# Fitting a minibinder to UDP-3-O-(3-hydroxymyristoyl)glucosamine N-acyltransferase

The chemical problem at this site was to cover exposed aromatic and aliphatic side chains while accommodating the arginines, glutamates and histidines around them. The target was UDP-3-O-(3-hydroxymyristoyl)glucosamine N-acyltransferase from Pseudomonadota, possibly a single domain of it, and the binder was a 78-residue minibinder. Every structure and outcome here came from computer prediction, with no assay behind it.

Target sequence: MIKSYLHWFPEIDESAFIAESADVMGRVKIGADSSIWYQSVLRGDVHDIEIGERSNIQDHSILHTSTNVSPCIVGNDVTIGHGVILHGCEVQDFCLVGMGSIIMDQAVLEEGCFLAAGSLVTERKILRGGYLYAGSPAKERRELTDEEKAFLKRSAAHYVEVSRNHKGA

Starting binder: MKIKFEDVSFDMREVLLQLQILLFDDDDFGKQIKNFEDALEYAKKMMDKQKPSYLDDPKNKKEFYKNVKELYEIWKNR

This is the structural model for those sequences.
């Protein structure tokens, strides 16, 4: 359901796909060709939630924030895997966040991070771009290969294509 | 990337890539994998989240098991 919270109503680009079972409310902005998948929750009641262009928030993911701490910001061409928790963090362009990961307040994934499935990024951690991260807590493991960097881009593009099919259904 | 999964669906490739990364690049994960069945069970859980009911199709299941086994054997013999 897409809902207001007080005087705030989500600002969603016409091209974006929002699954019927997703809950998007309040202080939320969603850019062109982005997709919000089934049973995800974007709760914009105590701070801003911003999703850029061509980004995907996959099934069962939760985006929320803490009062007076930080917004939740997802850049362009970002893949947020199934069942991810993004809480008051920033995930910059071309990142891939593996399914089941948790990213906490004021953490930043710089452009082009690959975060493996099931990882925990603790508060205020800065993950430099171009690297693979894994674990709970997440640790920098190695530089991404050229093939892995290409996959980050392909993943975002793939979900743009797939989301158009779901929007037309 | 240790293995390239040509000619598999995008959803299968995503899961196999994640499993490969966890096996080769996360020592704590690798320590929990004592045999093929451990790797397969984890991979099946990821696949069920990635695309529910994907493994109900016998052709998909056979291909998935084959690729997980190949990945496990390469990792085990590293």
């Amino acid at each position: 359901m897409i809902k207001s919270y007080l005087h705030w109503f989500p600002e969603i680009d016409e091209s974006a796909f929002i699954a019927e079972s997703a809950d998007v409310m309040g202080r939320v902005k969603i850019g062109a060709d982005s997709s919000i998948w089934y049973q995800s929750v974007l709760r914009g009641d105590v701070h801003d939630i911003e999703i850029g262009e061509r980004s995907n928030i996959q099934d069962h993911s939760i985006l929320h924030t803490s009062t007076n701490v930080s917004p939740c910001i997802v850049g362009n061409d970002v893949t947020i895997g199934h069942g991810v928790i993004l809480h008051g963090c920033e995930v910059q362009d071309f990142c891939l966040v593996g399914m089941g990961s948790i990213i906490m307040d004021q953490a930043v994934l710089e452009e082009g991070c690959f975060l493996a499935a099931g990882s925990l990024v603790t508060e205020r951690k800065i993950l430099r771009g171009g690297y693979l991260y894994a674990g709970s807590p997440a640790k920098e493991r190695r530089e991404l290969t050229d093939e892995e960097k290409a996959f980050l881009k392909r993943s975002a593009a793939h979900y743009v294509e797939v989301s158009r099919n779901h929007k037309g259904a | 990337m240790k293995i390239k999964f040509e000619d598999v669906s995008f959803d299968m490739r995503e899961v196999l890539l994640q499993l490969q990364i966890l096996l080769f690049d996360d020592d704590d994960f690798g320590k929990q994998i004592k045999n093929f069945e451990d790797a397969l069970e984890y991979a099946k859980k990821m696949m069920d989240k990635q695309k529910p009911s994907y493994l109900d199709d016998p052709k998909n299941k056979k291909e998935f098991y084959k690729n997980v086994k190949e990945l496990y054997e390469i990792w085990k013999n590293r």

At the start, the binder's first helix laid F10, R13, E14 and L17 against target F151, with I21 on target F114 and L132. Binder D25 and D26 formed salt bridges with target R142 and R141, respectively. From the third helix, M46 and K49 covered target M99, while Q50 hydrogen-bonded to target H82 and Y159. Each mutant was made from, and compared with, the best design so far, called the working design. All mutations were in the binder.

## Mutant 1

E14->Y with D27->E was predicted to be helpful. In the first helix, the glutamate had rested on target F151; tyrosine kept that contact and also reached target L96. An aromatic ring plausibly suited these nonpolar neighbours better than a carboxylate did. Position 27, in the second helix, went from grazing target R141 to making no lasting contact. The tyrosine was the likelier contributor, although it was not tested alone. This mutant became the working design.

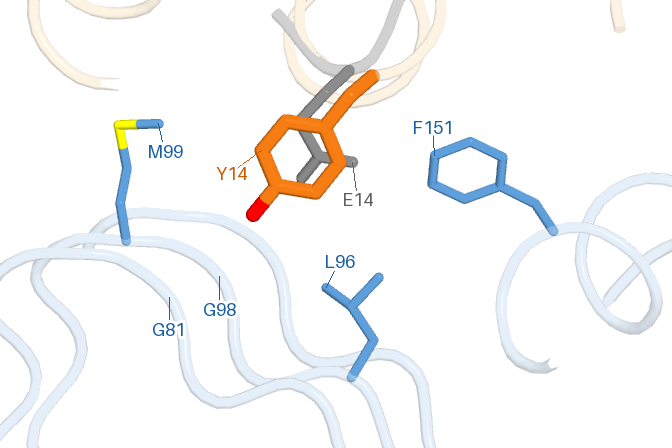
E14->Y is shown near target L96, M99 and F151, with the old side chain in gray, the new one in orange and target residues in blue. Dashes in these pictures mark polar contacts in a single prediction; a bond that most other predictions lack is treated as absent in the text.

## Mutant 2

The pairing of F10->H and Q50->I was predicted to be very harmful. F10 had lain against target F151, S155, H158 and Y159, and the smaller, more polar histidine lost Y159. Isoleucine rested on target H82 and M99 but could not reproduce glutamine's hydrogen bonds to H82 and Y159. Both mutations thus removed a link to Y159, a possible cost that a new hydrogen bond from binder Y14 to the target M99 backbone did not offset. Neither was kept.

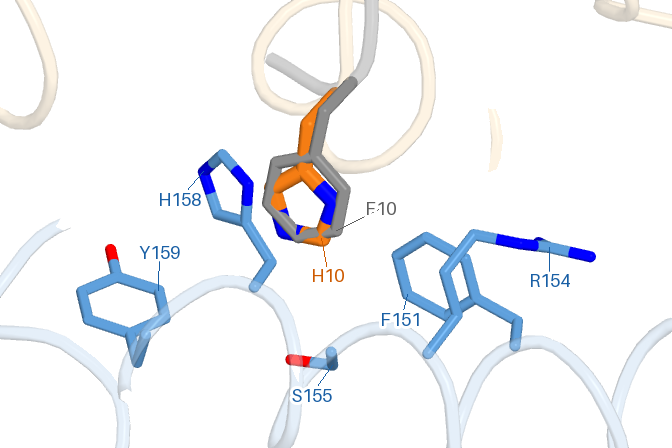
F10->H is shown among target F151, S155, H158 and Y159.

## Mutant 3

Together, M1->F, Y14->H, L17->K and K49->E were predicted to do severe harm. The complex could not be modelled reliably, so the new contacts were unknown. Previously, M1 had touched target E147, Y14 and L17 had covered target L96, F114 and F151, and K49 had met target H82 and M99. Putting a charge where L17 lay between phenylalanines was one plausible liability among several. The mutant was discarded.

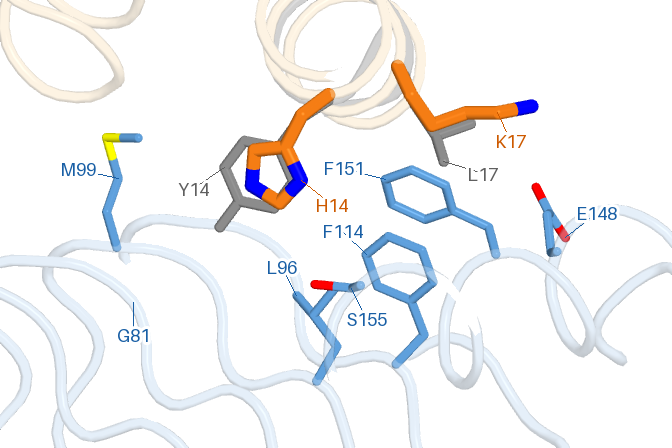
Y14->H and L17->K are shown with target L96, F114 and F151.

## Mutant 4

R13->L, Q18->T, D25->W and Q50->W were predicted to be strongly harmful as a set, and were dropped. No dependable binding arrangement emerged. R13 had sat on target F151, Q18 had hydrogen-bonded to the target A117 backbone, and D25 and Q50 had made polar links to target R142, H82 and Y159. Tryptophan could not replace the D25 salt bridge and might have crowded either position, but the cause remained unresolved.

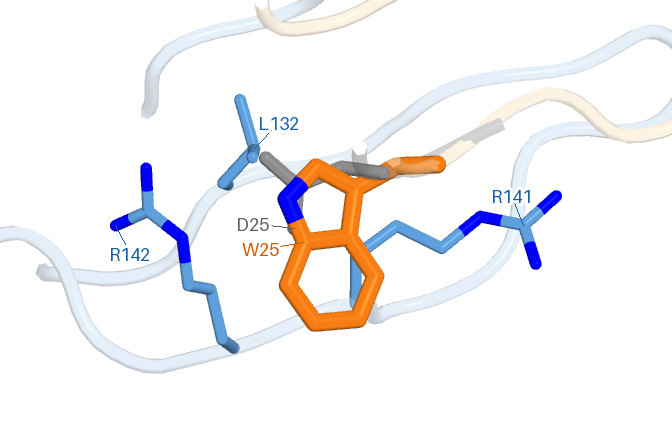
D25->W is shown beside target L132, R141 and R142.

## Mutant 5

For I21->W with K49->Q, the prediction was a very harmful change. Again the binder could not be placed with confidence. I21 had fitted against target F114 and L132, where a rigid indole may have been too large. Glutamine also shortened and neutralized the side chain that had lain on target M99, so either mutation could have been responsible. The working design stood.

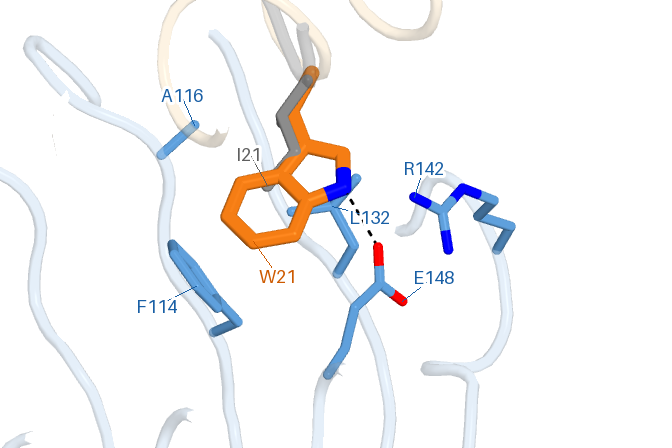
I21->W is shown near target F114, A116 and L132.

## Mutant 6

D25->E and K49->N were jointly predicted to be highly harmful. Glutamate retained the salt bridge to target R142 and the backbone hydrogen bond to target R141, but lost packing against R141, and neighbouring binder D26 lost its salt bridge to that arginine. The extra methylene may have disturbed the fit at the end of the helix. Asparagine stayed on target H82 but no longer reached M99. The pair was set aside.

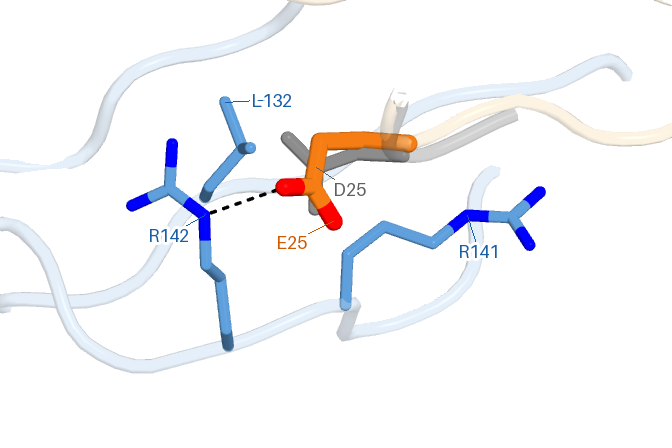
D25->E is shown with target L132, R141 and R142.

## Mutant 7

Combining F10->W with K49->G was predicted to be very harmful. Tryptophan kept all of phenylalanine's partners and added target R154, so its contacts offered no clear explanation. Glycine gave up the packing on target M99 and the backbone hydrogen bond to target H82, and it could also have destabilized the third helix. That made it the more obvious suspect, without clearing tryptophan. Neither mutation was carried forward.

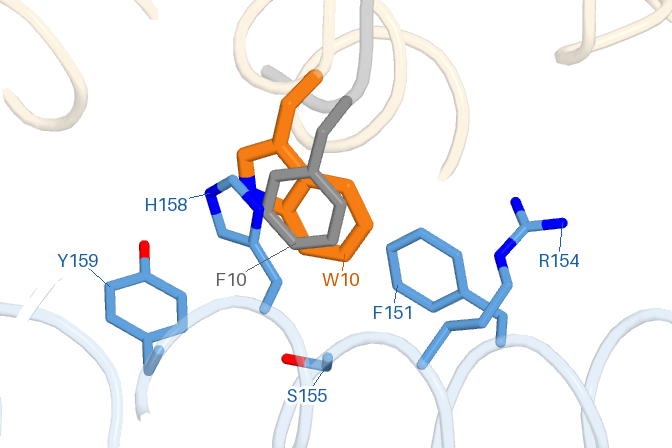
F10->W is shown against target F151, R154, S155, H158 and Y159.

## Mutant 8

M1->K, D25->G, D26->E and K49->Q were predicted to cause major harm, and were rejected. The model settled on no reliable complex. Glycine removed the carboxylate that had paired with target R142, while glutamate lengthened the one paired with target R141. The residues that had touched target E147 and M99 changed too, leaving the blame impossible to assign.

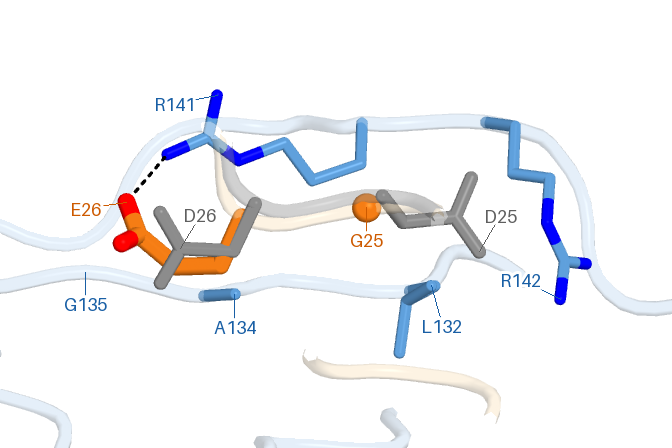
D25->G and D26->E are shown near target L132, A134, R141 and R142.

## Mutant 9

The prediction for Y14->W with D25->E was strongly harmful. Tryptophan lay on target L96 and F151 as tyrosine had, and glutamate preserved aspartate's contacts with target L132, R141 and R142. The visible loss was next door, where the salt bridge from binder D26 to R141 disappeared, as in mutant 6. The recurrence suggested that side-chain length at 25 affected its neighbour, although the larger ring might also have contributed. The working design was unchanged.

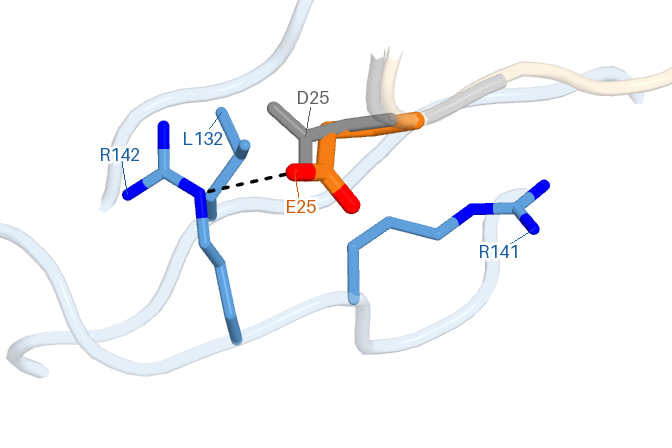
D25->E is shown facing target L132, R141 and R142.

## Mutant 10

R13->T together with D26->N was predicted to be harmful. Threonine stayed on target F151 and removed a positive charge close to target R154, and binder F10 gained contact with R154. However, neutral asparagine, in the loop after the first helix, lost the salt bridge to target R141 and only skimmed A134. That loss, or threonine's low helix propensity, may have outweighed any relief from repulsion. Both were left behind.

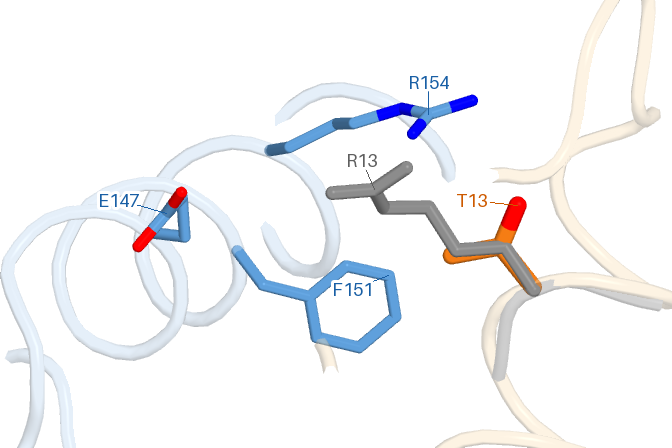
R13->T is shown near target E147, F151 and R154.

## Mutant 11

R13->A, E27->P, K51->N and I74->K were collectively predicted to be helpful. Alanine only brushed target F151 and R154, but with the arginine gone, the backbones of binder F5 and V8 hydrogen-bonded to R154, and F10 packed against it. A small, helix-favoring residue may have let R154 approach the N-terminal loop, though no mutant isolated this effect. P27 grazed target R141, while positions 51 and 74 remained without steady target contacts. The gain came even though binder Y14 lost its packing on target L96. All four mutations entered the working design.

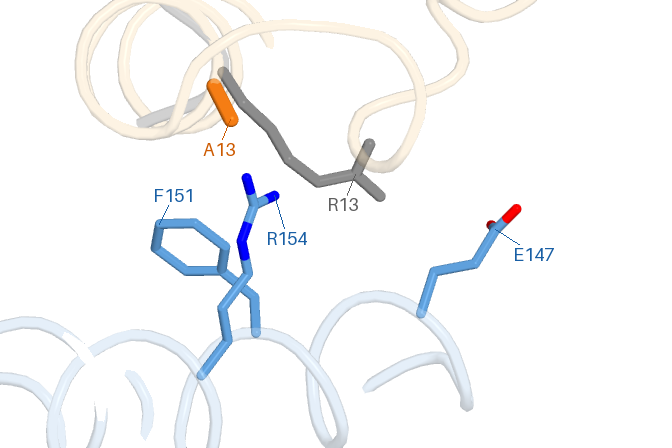
R13->A is shown beside target E147, F151 and R154.

## Mutant 12

E6->M with F10->H was predicted to be severely harmful. In the N-terminal loop, methionine packed against target A150 and R154, where glutamate had only grazed R154. Histidine lost R154 but this time kept Y159, so losing Y159 could not be a general explanation for the histidine mutants. Its greater polarity may simply have suited the patch poorly. Binder A13 and Y14 gained contacts, whereas D26 left target A134 and K49 stopped packing on target H82. The mutant was not retained.

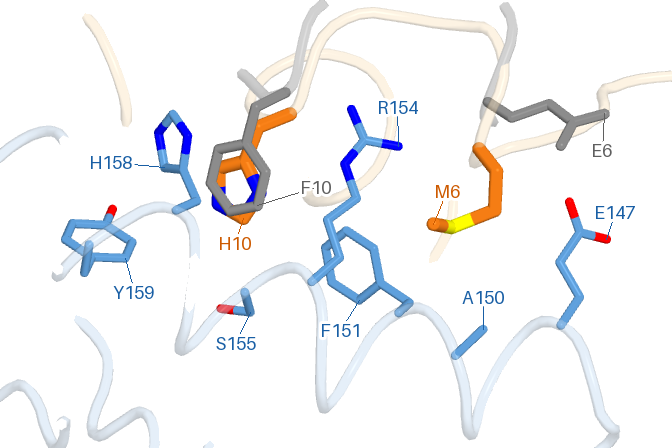
F10->H and E6->M are shown with target A150, F151, R154, H158 and Y159.

## Mutant 13

A large harmful effect was predicted for L17->M, D25->E, K49->M and Q50->A. M17 added target E148 to leucine's contacts with F114 and F151, and M49 preserved packing on target H82 and M99. Alanine, however, erased the hydrogen bonds from Q50 to target H82 and Y159. E25 kept its salt bridge, but binder D26 was again affected, now losing target A134. Positions 25 and 50 seemed the likeliest sources of harm, and the set was dropped.

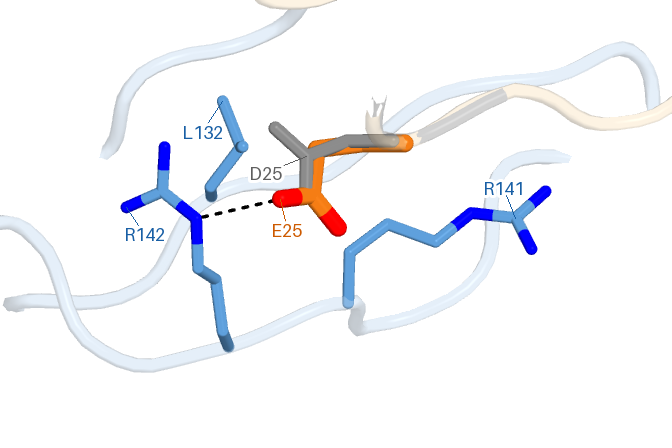
D25->E is shown next to target L132, R141 and R142.

## Mutant 14

V8->L with L17->M was predicted to be helpful. Position 8 kept its backbone hydrogen bond to target R154 and showed no new partner. Methionine again held target F114 and F151 while extending to E148, so its flexible, unbranched chain may have filled this space better than leucine. Its presence in mutant 13 showed how a harmful combination could contain a tolerable mutation. Both changes were carried into the working design.

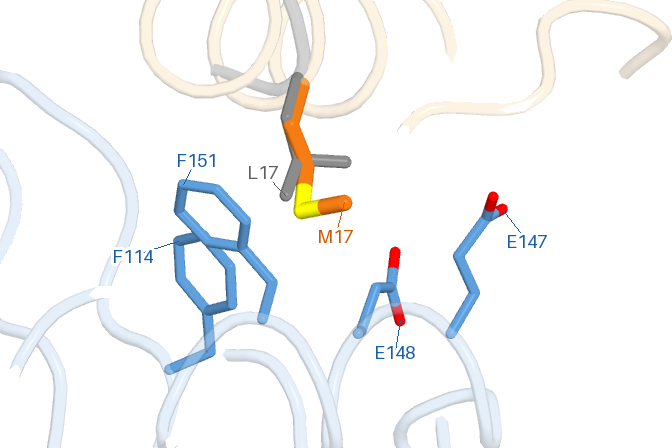
L17->M is shown among target F114, E148 and F151.

## Mutant 15

K4->N, E6->M, F10->H and K49->R were predicted to be very harmful in combination. Position 4 remained marginal at target E147, and M6 gained packing and a backbone hydrogen bond with target R154. H10 again lost R154, and R49 kept target M99 but left H82. Elsewhere, binder Y14 traded a hydrogen bond to target Q58 for one to the M99 backbone, Q18 settled onto target A117, and D26 lost target A134. Histidine at 10 was the recurring suspect, and nothing was kept.

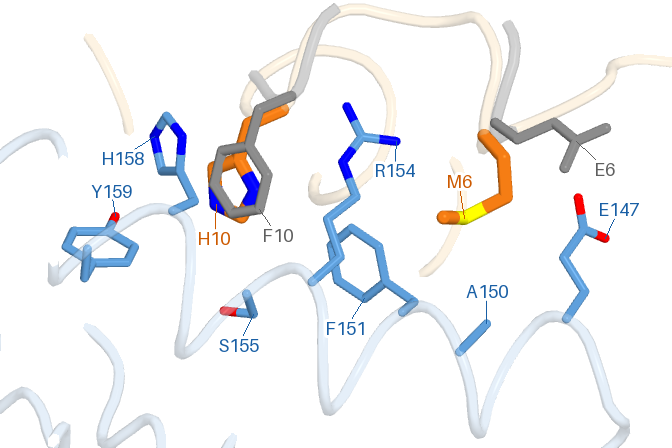
F10->H and E6->M are shown around target F151, R154, H158 and Y159.

## Mutant 16

Introducing A13->Y and K49->Y was predicted to be strongly harmful. Y13 touched target F151 as alanine had, but binder L8 and F10 lost their links to target R154, and F5 lost its backbone hydrogen bond to target E147. This fitted the idea that bulk at 13 obstructed the loop's approach. Y49 stayed on target M99 but lost H82, a second possible cost. The working design remained in place.

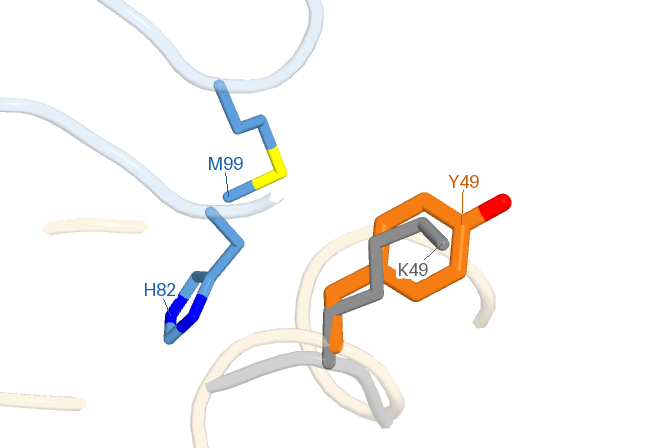
K49->Y is shown beside target H82 and M99.

## Mutant 17

I3->A, E6->M, F10->T and D25->H were predicted to be highly harmful overall. A3 gave up a faint contact with target E147, while M6 spread across target E147, F151 and R154. Threonine hydrogen-bonded to R154 but abandoned target S155 and Y159, and H25 replaced the salt bridge to target R142 with a hydrogen bond. Binder Y14, M17, Q18 and D26 also changed contacts. The added loop contacts apparently could not make up for the missing ring and charge, and the mutant was rejected.

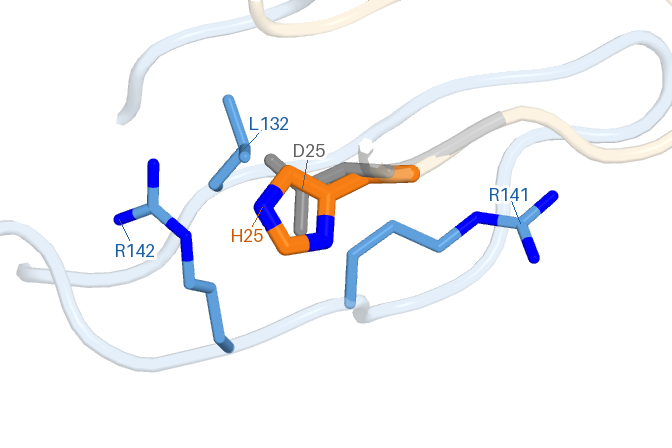
D25->H is shown against target L132, R141 and R142.

## Mutant 18

The pair I3->L and Q18->R was predicted to be very harmful. Position 3 remained barely in reach of target E147. Q18 had lightly touched target G98, M99 and A117, and arginine grazed only M99. More distant hydrogen bonds vanished, from binder F5 to target E147, Y14 to target Q58, and D25 to target R141. A long, charged side chain may have shifted the helix, although the local contacts explained little. Neither mutation was adopted.

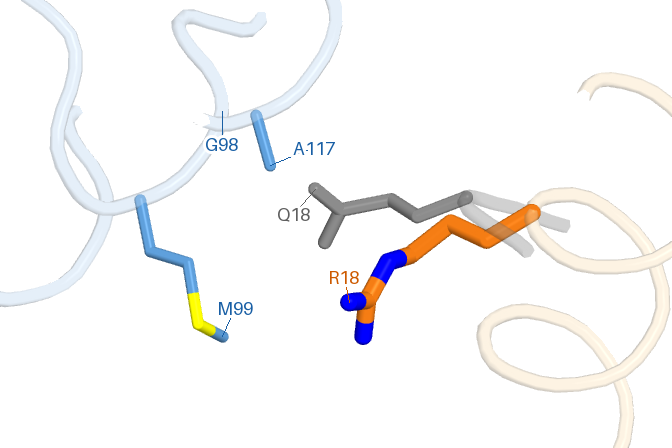
Q18->R is shown near target G98, M99 and A117.

## The final design

Mutant 14 was the best design, with a confidently modelled interface and a large predicted improvement over the start. It differed from the starting binder by V8->L, R13->A, E14->Y, L17->M, D27->P, K51->N and I74->K.

Final binder: MKIKFEDLSFDMAYVLMQLQILLFDDPDFGKQIKNFEDALEYAKKMMDKQNPSYLDDPKNKKEFYKNVKELYEKWKNR

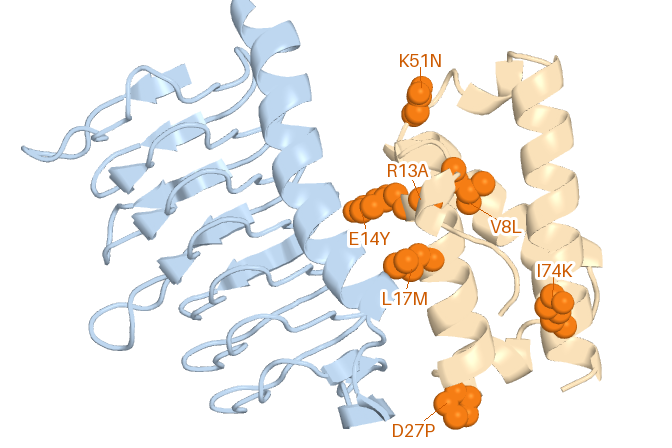
The whole final complex is shown with the target in pale blue, the binder in pale orange and side chains that differ from the start as orange spheres.

## What this target wanted

Because mutations always came in groups, each preference was an inference. The predictions favored a largely nonpolar face on the binder's first helix, centred on target F151: phenylalanine at 10, tyrosine at 14 and methionine at 17, followed by isoleucine at 21 on target F114 and L132. Alanine at 13 appeared to leave room for the N-terminal loop's backbone to hydrogen-bond with target R154.

Around that core, the predictions favored aspartate at binder position 25, paired with target R142, and aspartate at 26 by target A134, although the latter's salt bridge to R141 was absent from the final model. On the third helix, M46 and K49 covered target M99, and Q50 hydrogen-bonded to target H82 and Y159. Every mutant that replaced F10, Q18, D25, K49 or Q50 was predicted to be very harmful. The changes to avoid, on these predictions, were polar residues at 10, bulk at 13, 18 or 21, a positive charge at 17, a longer or uncharged side chain at 25, and loss of the hydrogen-bonding amide at 50.